# Mutating an antibody Fv against a CsbD family protein

The starting design is an antibody Fv that sits against a largely helical surface of its target, a CsbD family protein from Chloroflexota. All structures and binding changes here come from computer modelling, and none has been measured.

Target sequence: MADHSLRDRIQGDWKQLSGSVHHEWSKLTRDDVGQIKGNVEILAGKIQERYSVTEAEASKQIEQWISTFQAYKAKQTNSDPSSES

Starting design: VH: EVQLLESGGGVVQPGGSLRLSCAASGFTFSSYYMNWVRQAPGRGLEWVSAIGIGGSNAYYADSVKGRFTISRDNSKNTLYLQMNSLRAEDTAVYYCAKDKIGYYSSFEDTGLDYWGQGTLVTVSS VL: DIVMTQSPLSLPVTPGEPASISCRSSQSMVGKSGKSFLDWYLQKPGQSPQLLIYLASNRFSGVPDRFSGSGSGTDFTLKISRVEAEDVGVYYCMQDLQFPFTFGQGTRLEIK

Backbone model:
């Protein structure tokens, strides 16, 4: 069961996150990605189905993916303050 | 500005090999799928191949499977197409094309938004 | 493979008049997501292709509003409300729902 804070974060940022889902899990069709709509349980189910992996492994991959995104966002705000709008 | 510059085209005999390159600039190359699309003289467009950002996930049209290998070097911002066992029907202008979907953008940003000017491959006996 | 079929293949038009190009897919482009993964491209004489429309109806940046796309399922239409001389070229639809991506055979638009 995903943490409420994590679930809300993925849902709120879904448009920006959805490209990375498409790139990280290339076995997901574009229709698969379009069905997720920021729902982490649907994402995990699609990963399990298309990659034939356990729920535990899908959750591990999702946690790694979110860490990568969070690191990118932190780097973006710290690397050039003058480029922020 | 986004720029894609193909090179490596030429004349080759059937059964021969050729390696195409596409030099990319003006965008974060490592964040985008890249594509090869070809066009035989006087004919329409045919999608050939695509490769994911890490370089391990590659896709091919049935007409080239087993003969062509797409690859990329993200440190050199370069896309490649190794073409083996070439046939007369492979004669075409080969375009490098950028997928619009970026790693940090929406998957709904579809389409091939930037194309190179192409490189001609002629397979003739 | 998803087959894309365009009609007409040749389209002579008078400047200022509307034009309409049809693209039909061999299977539905609308999945459970409700999105139609269908693009339109223009290849002007002597040039590389350029993106016009993505997701069936969205104009790409810089594309004039006289171009519009519509349709869903298997039937899609590109319309030009008033054709200009600069619109001459070959128009292609492409599905990018799934690999392998596939193009229609093209529609040559000419000024008559």
């Amino acid at each position: 069961m995903a943490d409420h804070s994590l679930r809300d974060r993925i849902q709120g940022d879904w448009k920006q996150l959805s490209g990375s889902v498409h790139h990280e899990w290339s076995k997901l069709t574009r229709d698969d990605v379009g069905q997720i709509k920021g729902n982490v349980e649907i994402l995990a189910g699609k990963i399990q189905e298309r990659y034939s992996v356990t729920e535990a492994e899908a959750s591990k991959q999702i946690e790694q993916w979110i860490s990568t995104f969070q690191a990118y966002k932190a780097k973006q705000t710290n690397s050039d303050p003058s480029s922020e709008s | 500005e986004v720029q894609l510059l193909e090179s490596g085209g030429g004349v080759v005999q059937p059964g021969g090999s050729l390696r195409l390159s596409c030099a990319a600039s003006g965008f974060t190359f490592s964040s985008y799928y890249m594509n090869w699309v070809r066009q035989a003289p006087g004919r329409g467009l045919e999608w050939v191949s695509a490769i994911g950002i890490g370089g391990s996930n590659a896709y091919y049209a049935d007409s080239v499977k087993g003969r062509f290998t797409i690859s990329r070097d993200n440190s050199k911002n370069t896309l490649y197409l190794q073409m083996n066992s070439l046939r007369a029907e492979d004669t075409a202008v080969y375009y490098c094309a950028k997928d619009k979907i970026g790693y940090y953008s929406s998957f709904e940003d579809t389409g091939l938004d930037y194309w190179g000017q192409g490189t001609l491959v002629t397979v003739s006996s | 493979d998803i087959v894309m079929t365009q009609s007409p293949l040749s389209l002579p038009v008078t400047p200022g008049e509307p034009a309409s190009i049809s693209c039909r897919s061999s299977q539905s482009m609308v999945g459970k997501s409700g999105k139609s993964f269908l693009d339109w491209y223009l290849q002007k004489p002597g040039q590389s292709p350029q993106l016009l429309i993505y997701l069936a109806s969205n104009r790409f940046s810089g594309v004039p509003d006289r171009f519009s796309g519509s349709g869903s399922g298997t039937d899609f239409t590109l319309k030009i409300s008033r054709v200009e001389a600069e619109d001459v070229g070959v128009y292609y639809c492409m599905q990018d729902l799934q690999f392998p991506f596939t193009f229609g055979q093209g529609t040559r638009l000419e000024i008559k």

HC and LC mark the antibody's heavy and light chains, each numbered sequentially. CDR-H3 lies across the site, with HC Tyr104 against target Phe69 and Tyr72, and HC Phe107 against target Ser18, Val33 and Gly34. HC Tyr33 and Ile53 meet target His23. HC Asp99 and LC Asp96 form salt bridges with target Arg30, while CDR-L1 hydrogen-bonds to target Asp31.

## HC Phe107→Arg

Q: Is HC Phe107→Arg, in CDR-H3, predicted to enhance binding?

A: No, predicted binding falls sharply. The phenylalanine covers target Ser18, Val33 and Gly34, and its backbone hydrogen-bonds to Ser18. With arginine, no reliable pose emerges, so its contacts are unknown. This mostly nonpolar patch probably accommodates a charge poorly. We keep the starting design.

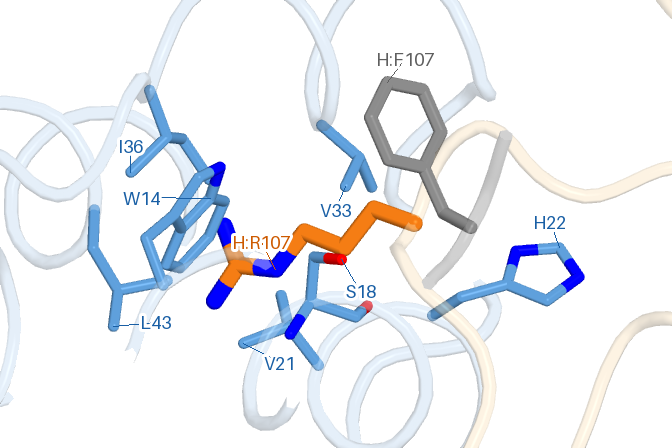
HC Phe107→Arg laid onto the earlier pose near target Trp14, Ser18 and Val33, with the old side chain gray, the new one orange and target residues blue. Each close-up shows one of several predicted models, with close polar atoms joined by dashes; the text counts only contacts that most of the models share.

## HC Ile101→Gln

Q: Is the target expected to be bound less tightly after HC Ile101→Gln, in CDR-H3?

A: No, more tightly. Isoleucine rests against target His22, with a backbone hydrogen bond to His23. Glutamine keeps that bond and adds bonds to target Arg30 and the Gly19 backbone, while HC Tyr33 takes up contact with target His22. An amide, able to donate and accept hydrogen bonds, seems suited to these polar surroundings. This becomes the best design so far.

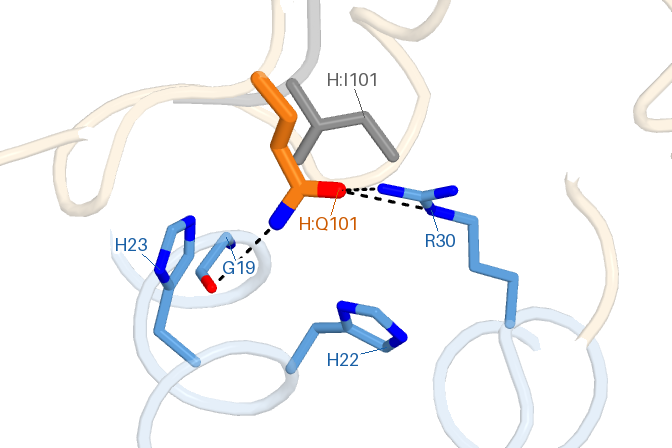
HC Ile101→Gln among target Gly19, His22, His23 and Arg30.

## HC Ser31→Lys

Q: Is HC Ser31→Lys, in CDR-H1, likely to harm binding?

A: Yes, it is predicted to be harmful. Serine only grazes target His23, and lysine only grazes Tyr72. CDR-H2 gains hydrogen bonds, but HC Tyr33 loses target His22 and HC Ile53 loses target His23. The cost may lie in that rearrangement. Serine stays.

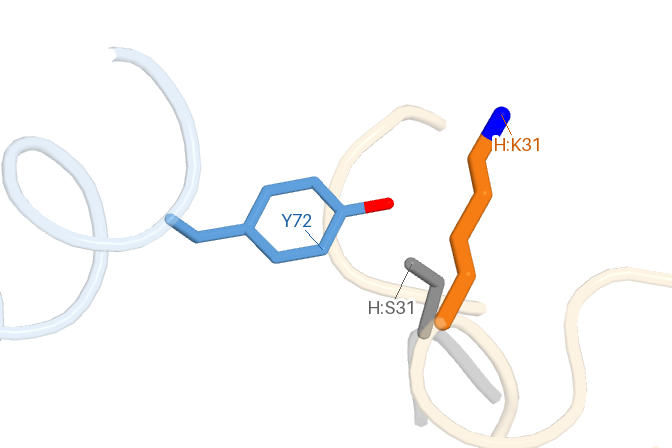
HC Ser31→Lys near target Tyr72, with the old binder laid onto the new pose.

## HC Gly102→Thr

Q: Does HC Gly102→Thr, in CDR-H3, enhance predicted binding?

A: No, it greatly reduces it. Glycine just brushes target Gly19 and His23, yet the threonine design cannot be placed with confidence. Perhaps a branched side chain has no room, or the loop needs a bend that glycine allows. Glycine stays.

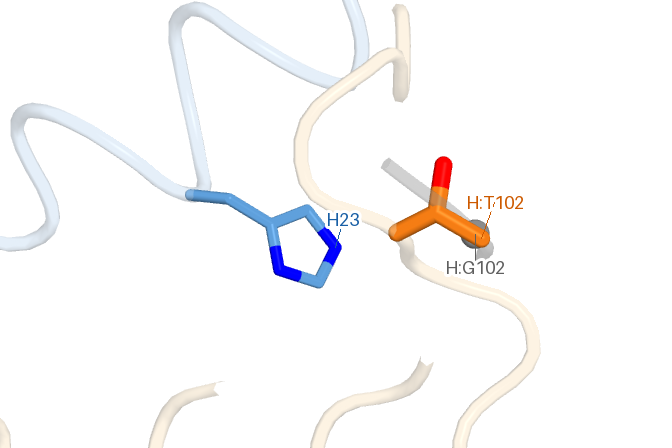
HC Gly102→Thr laid onto the earlier pose beside target His23.

## HC Thr28→Leu

Q: Does the model bind the target less tightly after HC Thr28→Leu, in CDR-H1?

A: Yes, less tightly. Threonine has no lasting contact, whereas leucine reaches target Gln76 and Asp80, and HC Tyr32 also engages the target's C-terminal stretch. However, HC Tyr59 loses its hydrogen bonds to target Ser26, and HC Tyr33 its packing against target His22. Gains at the rim apparently fail to repay these losses, and we keep threonine.

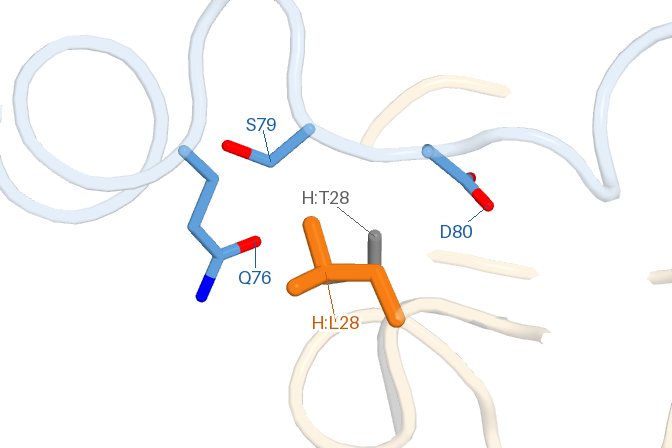
HC Thr28→Leu near target Gln76, Ser79 and Asp80, with the old binder laid onto the new pose.

## HC Tyr104→Ile

Q: Is HC Tyr104→Ile, in CDR-H3, likely to be harmful to binding?

A: No, the prediction is that it helps. Tyrosine touches target Phe69 and Tyr72, and isoleucine reaches Gln16, Lys73 and Gln76 as well. A compact hydrophobic group plausibly nestles better between these helical residues. HC Tyr33 also shifts from target His22 toward Ser20 and Glu24, which may contribute. This is now the best design so far.

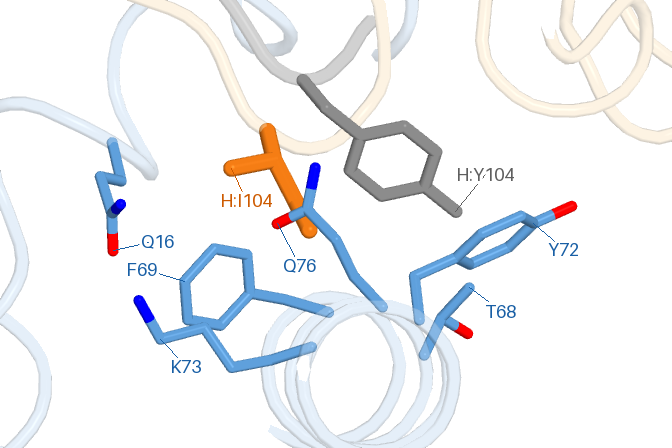
HC Tyr104→Ile among target Gln16, Phe69, Tyr72, Lys73 and Gln76.

## HC Tyr33→Glu

Q: Should we expect HC Tyr33→Glu, in CDR-H1, to enhance binding?

A: No, it reduces predicted binding. Tyrosine lies against target Ser20 and His23 and hydrogen-bonds to Glu24. Glutamate touches and bonds to His23 but gives up the other partners. Losing the ring's reach probably matters, and a negative charge near target Glu24 may add to the cost. Tyrosine stays.

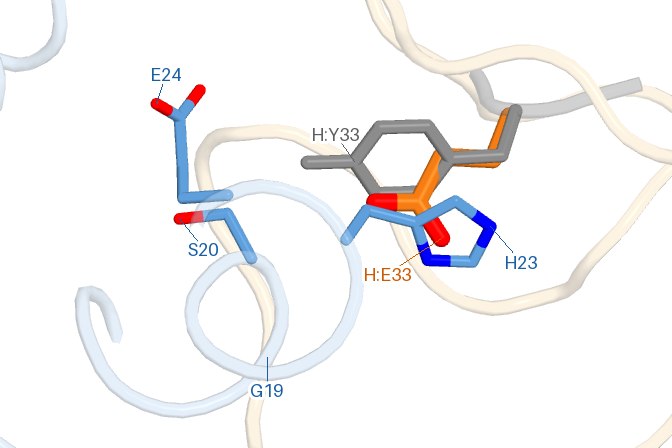
HC Tyr33→Glu beside target Ser20, His23 and Glu24.

## HC Tyr33→Glu and HC Gly54→Arg

Q: Is a looser hold on the target expected when HC Tyr33→Glu is paired with HC Gly54→Arg, in CDR-H2?

A: Yes, looser than in the best design so far. HC Glu33 again engages only target His23. HC Arg54 forms a salt bridge with target Glu24, where glycine had no steady partner, but HC Ile53 loses target Tyr72. The bridge seems insufficient to replace the tyrosine, though arginine alone is untested. Neither mutation is kept.

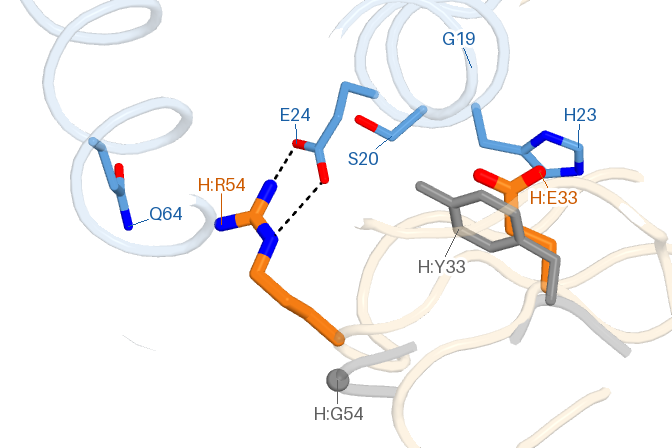
HC Tyr33→Glu and HC Gly54→Arg near target Ser20, His23, Glu24 and Gln64.

## HC Tyr33→Leu

Q: Is HC Tyr33→Leu likely to harm binding?

A: Yes, the model finds it harmful. Leucine keeps target His23 but misses Ser20 and Glu24. Hydrogen bonds shift elsewhere, and LC Asp96 loses its salt bridge to target Arg30. Since an uncharged replacement also falls short, tyrosine's ring and hydroxyl probably matter in themselves, and it stays.

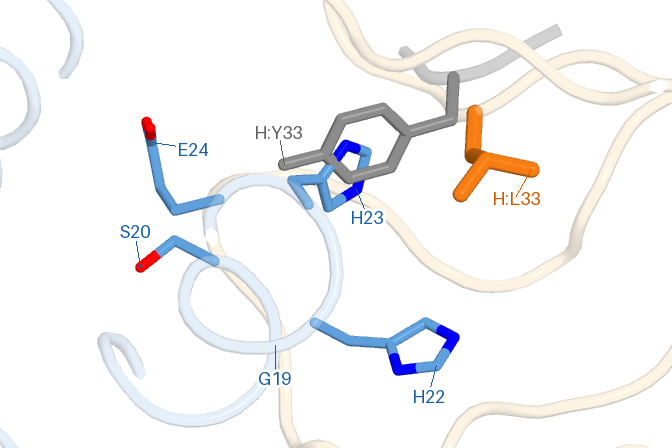
HC Tyr33→Leu beside target Ser20, His23 and Glu24.

## HC Tyr59→Arg and HC Phe107→Trp

Q: Do HC Tyr59→Arg, in CDR-H2, and HC Phe107→Trp, in CDR-H3, together enhance predicted binding?

A: Yes, they enhance it. Arginine keeps tyrosine's hydrogen bond to the target His23 backbone and its contact with Ser26, but no longer packs against His23. Tryptophan keeps phenylalanine's partners, target Ser18, Val33 and Gly34, and may cover them more fully. HC Gln101 also gains a hydrogen bond to target His23. We cannot credit either mutation alone, and both enter the best design so far.

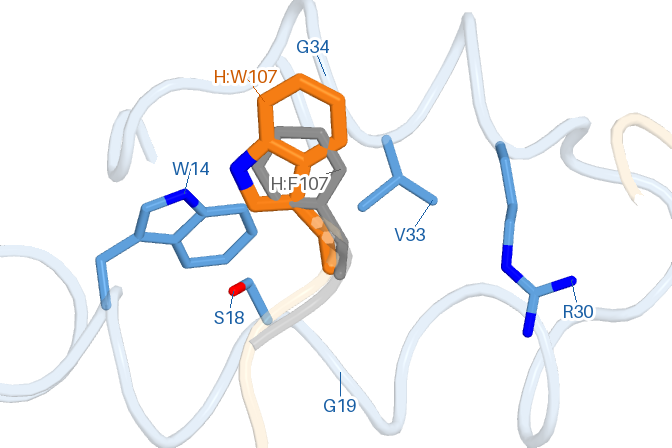
HC Phe107→Trp among target Trp14, Ser18, Arg30, Val33 and Gly34.

## LC Gly34→Lys

Q: Is the target expected to be bound less tightly after LC Gly34→Lys, in CDR-L1?

A: No, about equally tightly. Both residues merely skim target Asp31, and the lysine forms no salt bridge. A nearby opposite charge seems to offer little without real pairing. Glycine stays.

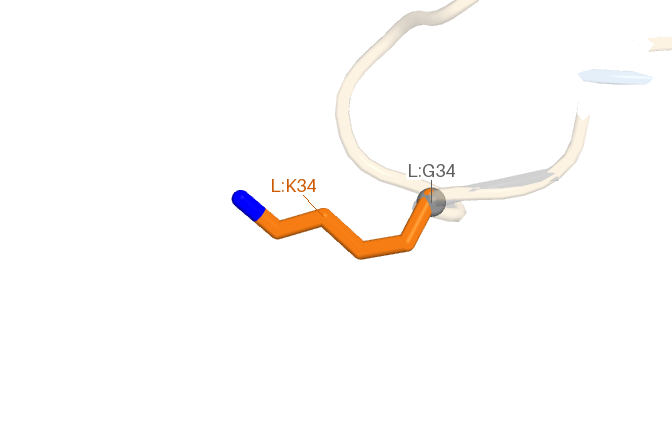
LC Gly34→Lys, with no target residue close enough to be drawn.

## HC Gln101→Ser

Q: Is HC Gln101→Ser, in CDR-H3, likely to hurt binding?

A: Yes, it is predicted to hurt. Glutamine now rests against target Gly19 and hydrogen-bonds to His23 and Arg30, while serine scarcely reaches them. The salt bridge from LC Asp96 to target Arg30 also disappears. This position appears to need length as well as polarity, so glutamine stays.

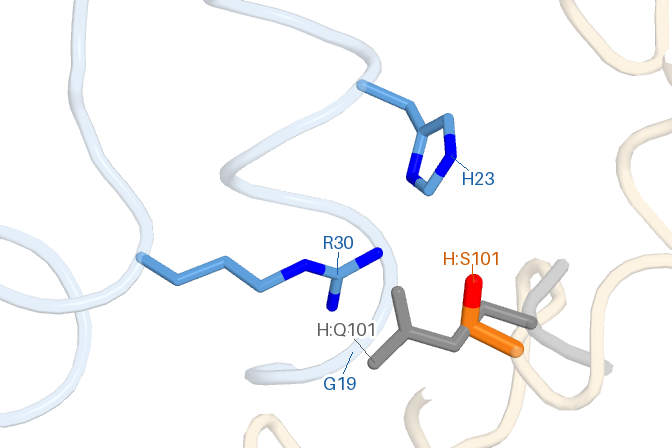
HC Gln101→Ser near target Gly19, His23 and Arg30.

## HC Ser30→Asn

Q: Does HC Ser30→Asn, in CDR-H1, enhance computed binding?

A: No, it is essentially unaltered. Both residues hydrogen-bond to target Tyr72 through their own backbone, which probably explains why the side chain matters little. We keep serine.

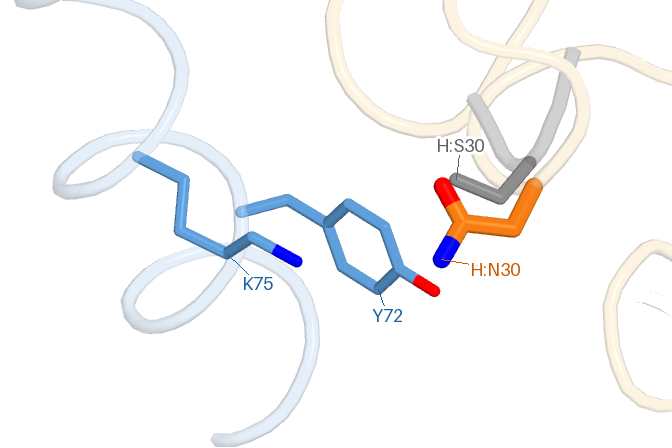
HC Ser30→Asn beside target Tyr72 and Lys75.

## HC Thr28→Phe

Q: Does the modelled grip on the target loosen after HC Thr28→Phe, in CDR-H1?

A: No, it stays about the same. Phenylalanine leans on target Lys75, where threonine has no steady contact. As with leucine in an earlier design, added contact at this rim brings no gain, though here the other contacts survive. Threonine stays.

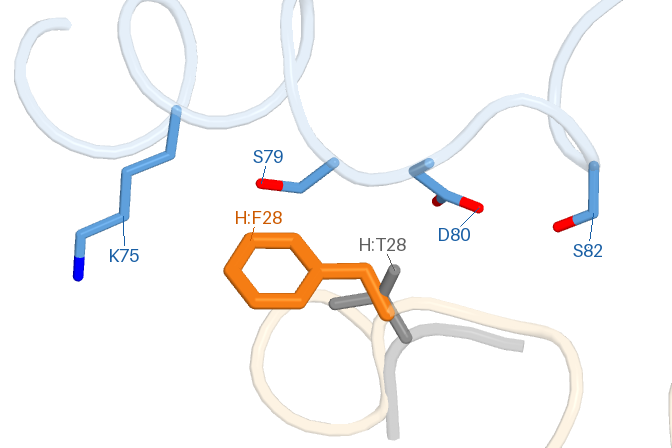
HC Thr28→Phe near target Lys75, Ser79, Asp80 and Ser82.

## LC Leu97→Trp

Q: Is LC Leu97→Trp, in CDR-L3, likely to be harmful to binding?

A: No, it is predicted to be roughly neutral. Either residue touches target Thr29 and Asp31 and forms a backbone-to-backbone hydrogen bond with Arg30. The larger ring finds no new partner and seems to add little on this polar surface. Leucine stays.

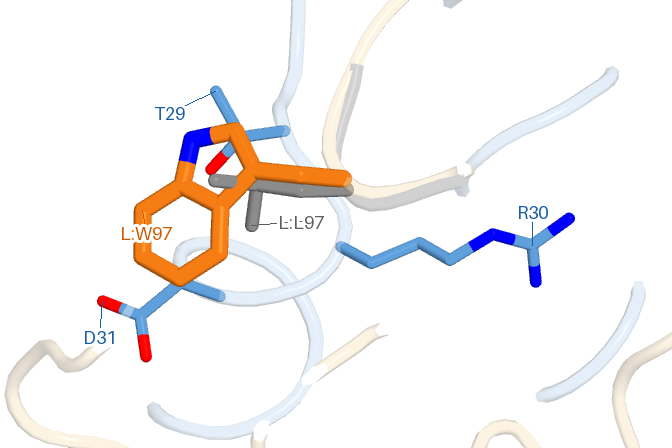
LC Leu97→Trp beside target Thr29, Arg30 and Asp31.

## HC Tyr103→Arg and HC Ile104→Ser

Q: Are HC Tyr103→Arg and HC Ile104→Ser, neighbours in CDR-H3, predicted to enhance binding?

A: No, together they reduce it. Tyrosine spans target Glu24, Thr68 and Tyr72, while arginine retains only Tyr72. Serine gives up isoleucine's broad packing and only brushes target Gln16 and Gln76. Lost packing is the likely cause, though we cannot divide the cost between the mutations. Neither is kept.

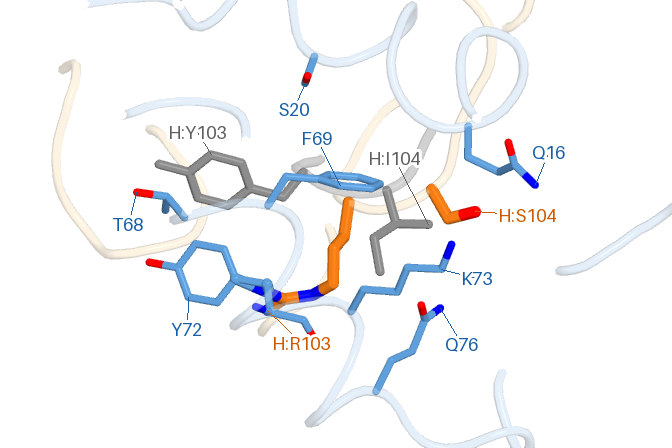
HC Tyr103→Arg and HC Ile104→Ser near target Gln16, Thr68, Phe69, Tyr72 and Gln76.

## The resulting design

The best design overall carries HC Tyr59→Arg, Ile101→Gln, Tyr104→Ile and Phe107→Trp. It is predicted to bind far better than the starting design, with a confidently modelled interface.

Final design: VH: EVQLLESGGGVVQPGGSLRLSCAASGFTFSSYYMNWVRQAPGRGLEWVSAIGIGGSNARYADSVKGRFTISRDNSKNTLYLQMNSLRAEDTAVYYCAKDKQGYISSWEDTGLDYWGQGTLVTVSS VL: DIVMTQSPLSLPVTPGEPASISCRSSQSMVGKSGKSFLDWYLQKPGQSPQLLIYLASNRFSGVPDRFSGSGSGTDFTLKISRVEAEDVGVYYCMQDLQFPFTFGQGTRLEIK

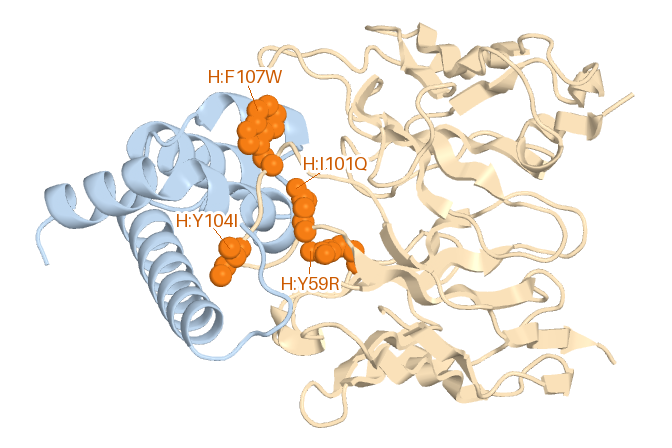
The whole final complex, with the target pale blue, the binder pale orange and the side chains that differ from the start as orange spheres.

## What this target wants

The predictions favor an interface carried by CDR-H3. They prefer a long polar side chain at HC 101 to reach target His23 and Arg30, glycine at HC 102, and a compact hydrophobic residue at HC 104 against target Phe69 and Tyr72. HC 107 suits an aromatic ring over target Ser18, Val33 and Gly34, with tryptophan supported only alongside HC Arg59. Tyrosine is favored at HC 33 and, on less direct evidence, at HC 103, both meeting target Glu24. LC Lys32, Ser33 and Asp96 hold the target's Arg30 and Asp31 region in the final model, though they were never varied.

The predictions argue most strongly against arginine at HC 107 and threonine at HC 102, and also against shortening HC 101 or giving up the ring at HC 33. Larger side chains around the rim bring no predicted gain, and those that disturb established contacts come out worse.